The target is a DUF4398 domain-containing protein from Methylococcaceae, possibly a single domain of it: MKSTIKIIALLALTNLSLPVFAEATGEAQVRAAAEGTVTKIEEAIGLLEKSADKEAIATALAEARQLQKEFRYERTERQRQRASGKLRQASDEFEKGDKAAAEATLKASLETYKEMLKIYKDAH

The starting binder is a nanobody (VHH) of 126 residues: QVQLVESGGGLVQPGGSLRLSCAASGFTSSTRGSYILGWFRQAPGQGLEAVAAILVSSGRTLYADSVKGRFTISRDNSKNTLYLQMNSLRAEDTAVYYCAALRVGIGSRAGEPDYWGQGTLVTVSS

Predicted starting complex, target first:
Amino acid sequence: MKSTIKIIALLALTNLSLPVFAEATGEAQVRAAAEGTVTKIEEAIGLLEKSADKEAIATALAEARQLQKEFRYERTERQRQRASGKLRQASDEFEKGDKAAAEATLKASLETYKEMLKIYKDAH
Amino acid sequence: QVQLVESGGGLVQPGGSLRLSCAASGFTSSTRGSYILGWFRQAPGQGLEAVAAILVSSGRTLYADSVKGRFTISRDNSKNTLYLQMNSLRAEDTAVYYCAALRVGIGSRAGEPDYWGQGTLVTVSS
């Protein structure tokens, strides 16, 4: 207890303790963002298929668009840019009332994010 | 709630080997894959140094340059037990070694473990 508090305080004062855990934290955050992106797109597709509340669909799409920004990996950055363009396109199609187009565009984007996630998991 | 207990410290001669264990308890199944487990050390009169880490979700390991090739972090997949195998020990490795756990998610703080063990002393001396 008491020594745990001292260790935390000392850790905050030294840069030598950060590199290993900072690298580990960054890698874990990218994986969480990657998995979260896939999950939120799947949620949006499910909500569209159920003709759910428009706000719920918009929220899931917005969350996916934010999460994918943190899915950073040099080997898949081109794929991320293309897939994020499809997420924006699907959001636009949904706002215009074209639910069928939005769903088709989301499914295409989802497949790219799943491929990116597989590439990331194979390398890490 | 999460508890970490180290064991395996002691006195060893230079060039020798030692294995540290860390028994972890109190993790829930819903957070199982969200942890980084690791080892830190503090030599007398020195700051705290991160030695090694393992990402629970992938099994990926990372090491400080000072221990690469000599130390191996590992985890028992069937248990919440973390190990540090220390080979080719040097006097500079003398320190109190701490097991630590960091829960990671989107927006989590980097590099500051949430849970710490009590420490186990490793002395490398002739």

The site lies mainly along a helical stretch of the target from Val20 to Ala33, where Phe21 and several alanines sit among the polar side chains of Glu23, Thr25, Glu27, Gln29 and Arg31. The target's helical Leu67 and Glu70 and its loop residues Leu16, Leu18 and His124 complete the surface. Numbering runs sequentially along each chain and follows no antibody scheme.

All structures and effects on binding here are computed, not measured, and reflect how a structure prediction judges the interface. Each variant is built on, and compared with, the best design so far, called the template. The first template is the starting nanobody, which has no reliably predicted position on the target.

The L102A+G105V mutant is predicted to bind the target far more avidly than the template. Both replacements lie in CDR3, and the nanobody now takes up a defined position, with Ala102 against the target's Phe21 and the backbone of Val105 hydrogen-bonded to the target's Gln29. Alanine may leave room for the aromatic ring, while valine may restrain a loop that glycine leaves flexible. Their contributions cannot be separated, and both are carried forward.

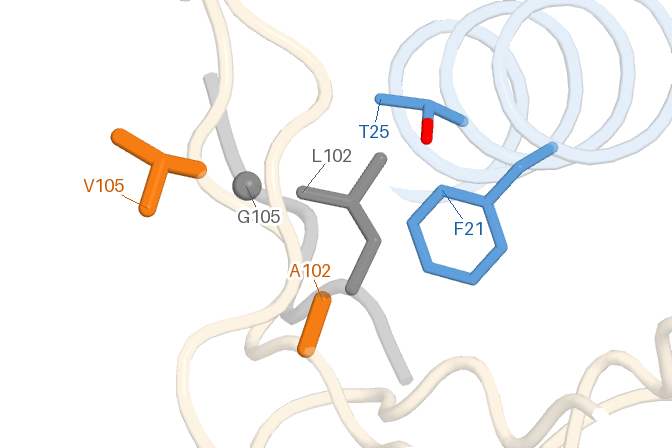
L102A+G105V beside target Phe21 and Thr25, with old side chains in gray, new ones in orange and target residues in blue. Each close-up shows one of several predicted models, with close polar atoms joined by dashes; the description keeps to bonds found in a majority of the models.

Following G107S, the binder is expected to hold the target less tightly. In CDR3, Gly107 grazes the target's Gln29 and Glu70, whereas serine keeps only the faint contact with Glu70. The hydroxyl gains no hydrogen bond to the target, and the loop may need a backbone shape that glycine adopts more easily. Gly107 stays.

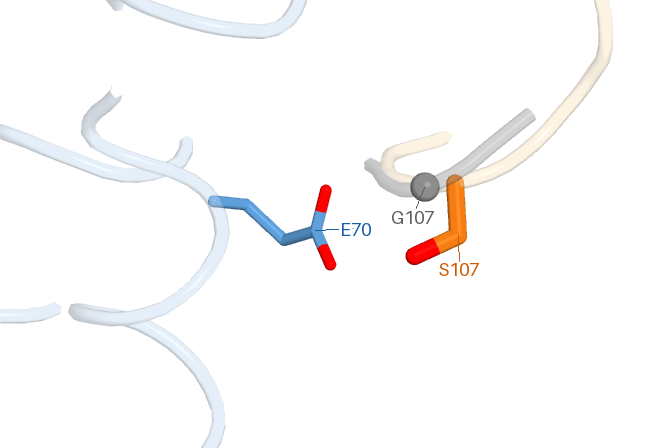
G107S beside target Glu70.

Here L55Y lowers predicted binding. Leu55, in CDR2, rests against the target's Ala24, Glu27 and Ala28, but tyrosine only brushes Ala28, and the binder's Ser58 loses its contact with the target's Arg31. The large, flat ring probably fits this shallow alanine surface poorly and shifts the loop. The template is unchanged.

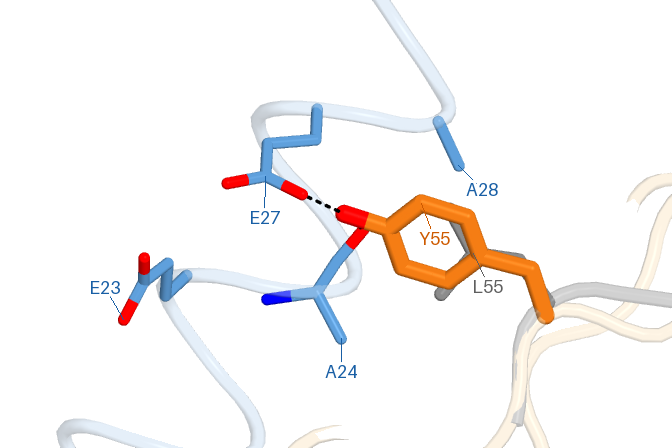
L55Y with target Glu23, Ala24, Glu27 and Ala28.

Under L55V+V105H, modelled binding is worse. The shorter Val55 reaches only the target's Ala24, and the contact between binder Ser58 and target Arg31 again disappears. His105 preserves the backbone hydrogen bond to target Gln29, while binder Ser108 gains a hydrogen bond to that same residue and the backbone of binder Gly111 gains one to target Thr25. Lost CDR2 packing may outweigh these additions, although histidine could carry its own cost. Neither replacement is kept.

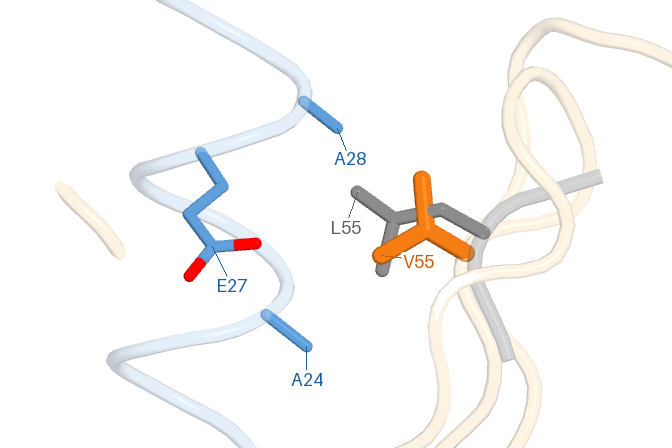
L55V with target Ala24, Glu27 and Ala28.

The A110N variant is predicted to be a tighter binder than the template. In CDR3, Ala110 lies just within reach of the target's Thr25, and asparagine makes glancing contact with both Thr25 and Gln29. An amide may suit these polar neighbors, but such light contacts do not really explain the gain. Asn110 joins the template.

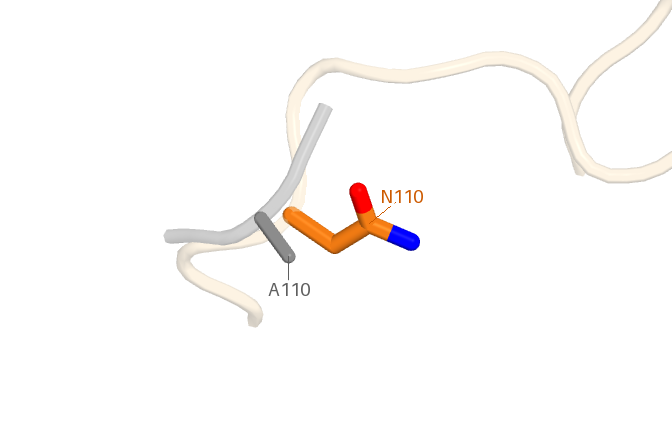
A110N, with no target residue close enough to be drawn.

The S58D mutant is expected to bind less avidly than the template. Ser58 in CDR2 lies against the target's Arg31, and aspartate keeps that contact while adding a salt bridge, so the contacts alone do not account for the loss. One possibility is that an exposed ion pair fails to repay the cost of stripping water from its charges. Ser58 is retained.

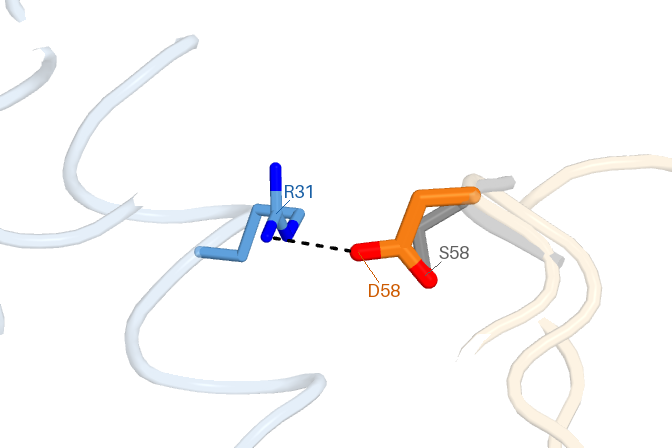
S58D beside target Arg31.

Following I36D+I106L, the binder is predicted to bind far less tightly, and it can no longer be placed with confidence. In the template, Ile36 of CDR1 covers the target's Phe21, Ala24, Thr25 and Ala28, while Ile106 of CDR3 meets the target's Ala32, Ala33, Leu67 and Glu70. Aspartate would bring a charge onto a largely nonpolar patch, and leucine would reshape the other contact. Either could be responsible, and both are dropped.

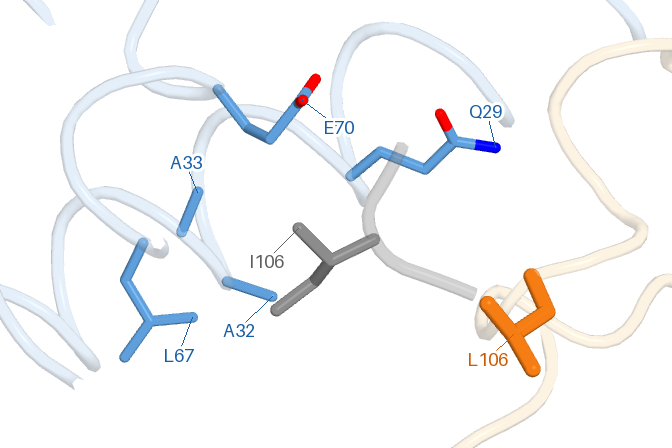
I106L laid onto the template's pose, with target Gln29, Ala32, Ala33, Leu67 and Glu70.

Under I36N+V105S, computed binding is far worse, with no dependable arrangement of the complex. Asparagine is neutral, yet it would still put a polar group where Ile36 covers the target's Phe21 and nearby alanines. Serine could in principle keep the backbone bond from Val105 to target Gln29, but may hold the loop less firmly. The two effects cannot be told apart, and the template stands.

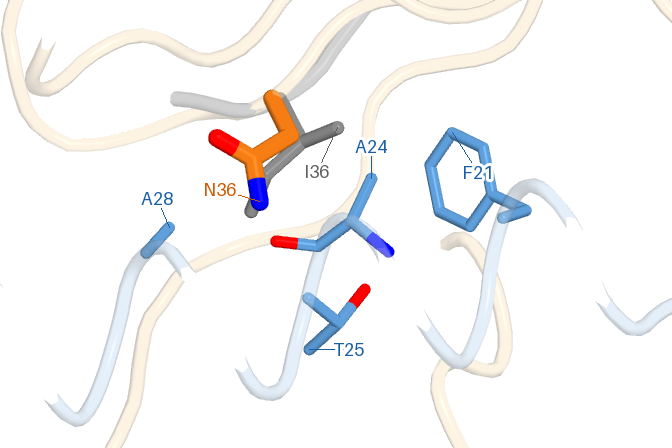
I36N laid onto the template's pose, with target Phe21, Ala24, Thr25 and Ala28.

Here G107L sharply lowers predicted binding. Leucine presses against the target's Glu70, which glycine only skims, and the light contact with target Gln29 is gone. More contact need not help when it sets a hydrocarbon beside a carboxylate. Together with the serine result, this suggests that the position needs glycine's small size or backbone freedom, and Gly107 remains.

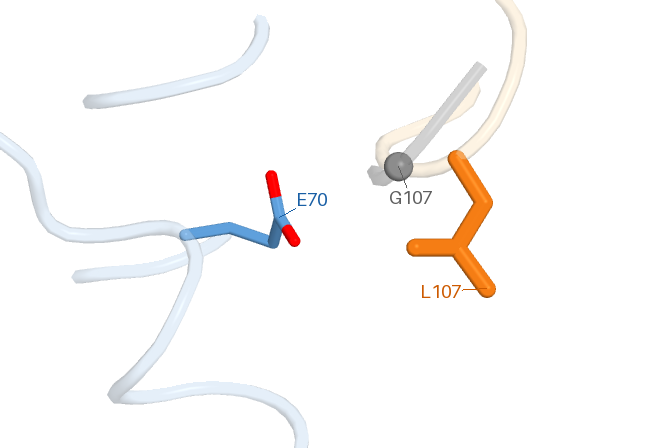
G107L beside target Glu70, with the old binder laid onto the new pose.

The I36A variant is modelled as a looser binder than the template. Alanine still meets the target's Phe21 but gives up Ala24, Thr25 and Ala28, and a new contact between binder Ala53 and target Phe21 does not make up the difference. Being nonpolar seems insufficient here without the bulk to span neighboring turns of the helix. Ile36 stays.

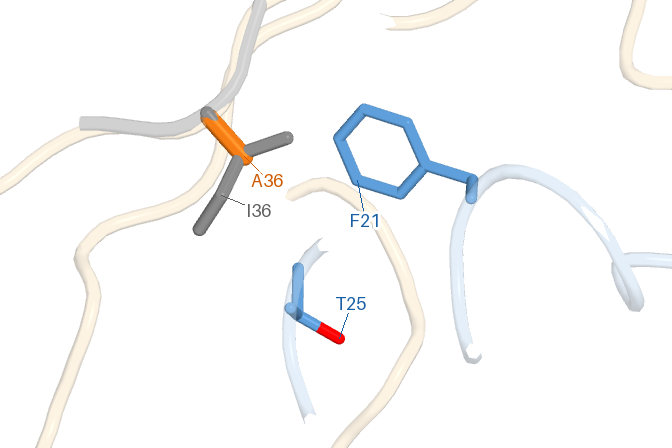
I36A with target Phe21 and Thr25, the old binder laid onto the new pose.

The I106A+P113N mutant is predicted to bind far less avidly, and its position on the target becomes uncertain. Alanine removes most of the side chain with which Ile106 links the target's Ala32 and Ala33 to Leu67 and Glu70. Further along CDR3, asparagine replaces a rigid proline ring that rests on the target's Phe21. Both plausibly sacrifice nonpolar packing, in unknown proportions, and neither is adopted.

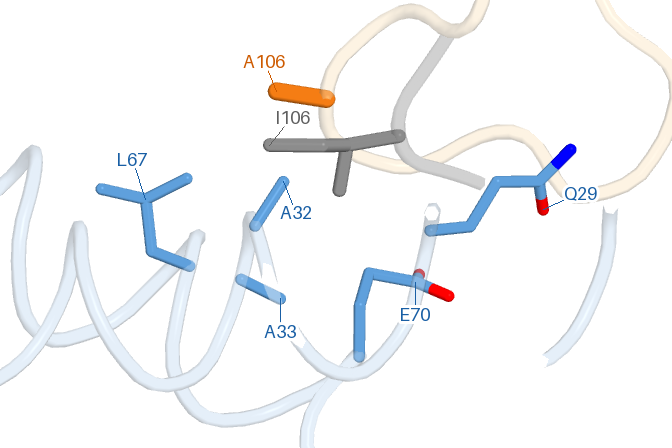
I106A laid onto the template's pose, with target Gln29, Ala32, Ala33, Leu67 and Glu70.

Following R60K+V104H, the binder is expected to hold far less tightly, and no trustworthy placement emerges. In the template, Arg60 of CDR2 lies against the target's Glu27 and His124 and forms a salt bridge with Glu27, while Val104 of CDR3 sits on the target's Ala28 and Gln29. Lysine keeps the charge but lacks arginine's broad guanidinium group, and histidine is larger and more polar than valine. Either mismatch might matter, and the pair is discarded.

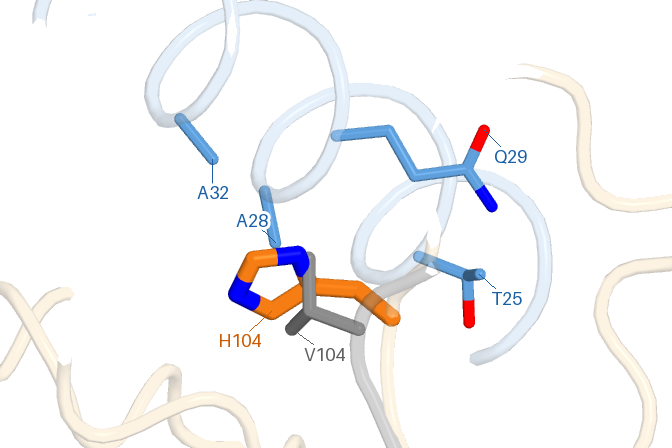
V104H laid onto the template's pose, with target Thr25, Ala28, Gln29 and Ala32.

Here I36P+A102S lowers computed binding. Pro36 retains the target's Phe21, Ala24 and Thr25 but loses Ala28, and Ser102 meets Phe21 as alanine does. Binder Ala53 gains contact with that ring, while binder Arg60 loses its packing against target Glu27. Proline may distort the backbone, or the serine hydroxyl may sit poorly against the ring. The template keeps Ile36 and Ala102.

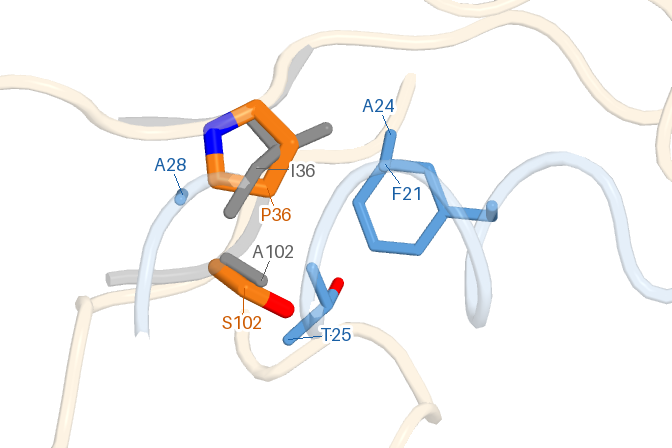
I36P+A102S with target Phe21, Ala24, Thr25 and Ala28, the old binder laid onto the new pose.

Under R60Q+A100S, predicted binding is far worse, leaving no reliable model of the interface. Glutamine cannot supply the salt bridge from Arg60 to the target's Glu27, and serine adds polarity where Ala100 of CDR3 lightly touches the target's Phe21. The lost charge is a tempting explanation, but this variant does not isolate it. Neither replacement goes forward.

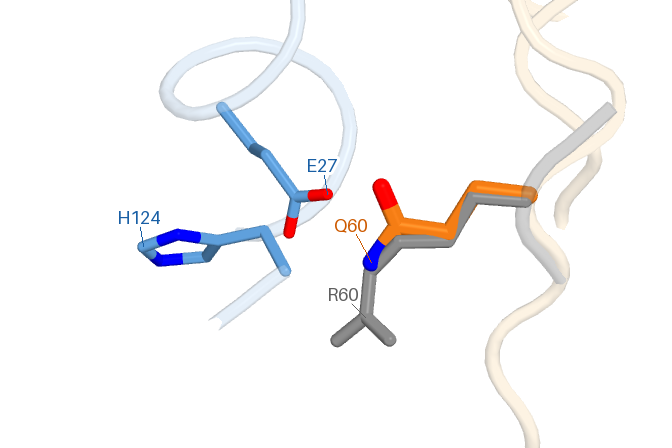
R60Q laid onto the template's pose, with target Glu27 and His124.

The I106L variant is predicted to be a much looser binder than the template. Leucine keeps the target's Ala32 and Ala33 and picks up Gln29, but loses Leu67 and Glu70. Since leucine and isoleucine differ only in where they branch, shape appears to be decisive here. This replacement alone could explain much of the loss with I36D+I106L, though that does not clear the aspartate. Ile106 is kept.

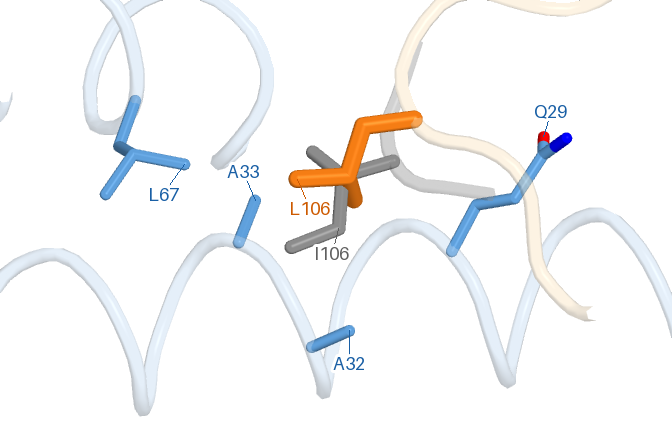
I106L with target Gln29, Ala32, Ala33 and Leu67, the old binder laid onto the new pose.

The L55I+G111K mutant is expected to bind more avidly than the template. Ile55 preserves leucine's contacts with the target's Ala24, Glu27 and Ala28. In CDR3, Gly111 only grazes the target's Phe21, Ala22 and Thr25, whereas lysine lies along Ala22, Thr25 and Gly26 and hydrogen-bonds to Gln29. Binder Ala53 also gains contact with target Phe21. A long hydrocarbon stem with a polar tip plausibly suits this strip of helix, although Ile55 may share the credit. Both replacements are kept.

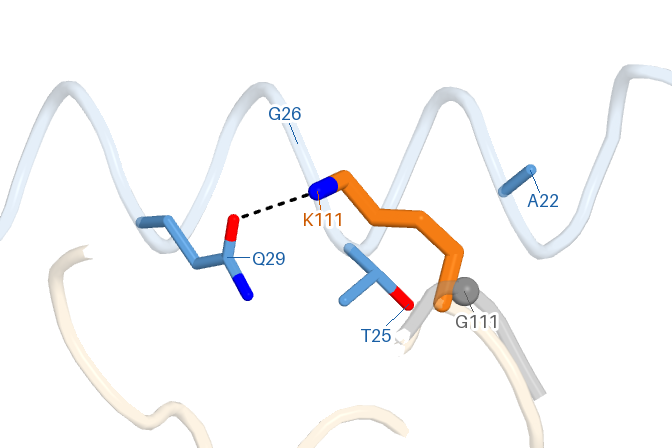
G111K with target Ala22, Thr25, Gly26 and Gln29, the old binder laid onto the new pose.

The best design overall carries L55I+L102A+G105V+A110N+G111K, has a confidently modelled interface and is predicted to bind far better than the start: QVQLVESGGGLVQPGGSLRLSCAASGFTSSTRGSYILGWFRQAPGQGLEAVAAIIVSSGRTLYADSVKGRFTISRDNSKNTLYLQMNSLRAEDTAVYYCAAARVVIGSRNKEPDYWGQGTLVTVSS

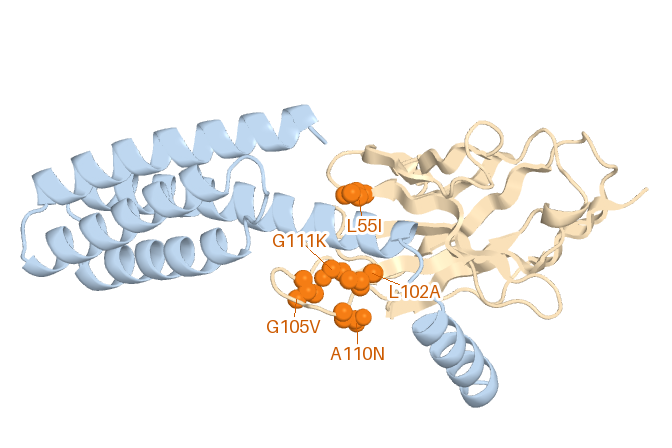
The whole final complex, with the target in pale blue, the binder in pale orange and side chains that differ from the start as orange spheres.

The predictions favor a binder that covers this helix with closely fitted nonpolar side chains. The target's Phe21 is surrounded by the binder's Ile36, Ala53, Ala102, Pro113 and framework Phe40. The target's Ala24 and Ala28 suit full-sized aliphatic residues at binder positions 36 and 55, with Leu62 and Val104 alongside. Binder position 106 favors isoleucine, which reaches from the target's Ala32 and Ala33 across to Leu67 and Glu70.

Around that core, the favored design pairs its Arg60 with target Glu27 and offers target Gln29 hydrogen bonds from Lys111 and through backbone contacts at Val105 and Ser108. It also has glycine at 107 and asparagine at 110. In the binder, the predictions argue against shrinking Ile36, changing the branching of Ile106, enlarging Gly107, or placing tyrosine at 55 or aspartate at 58. Polar residues at 36 and replacements of Arg60 also look best avoided, although that evidence comes only from paired changes.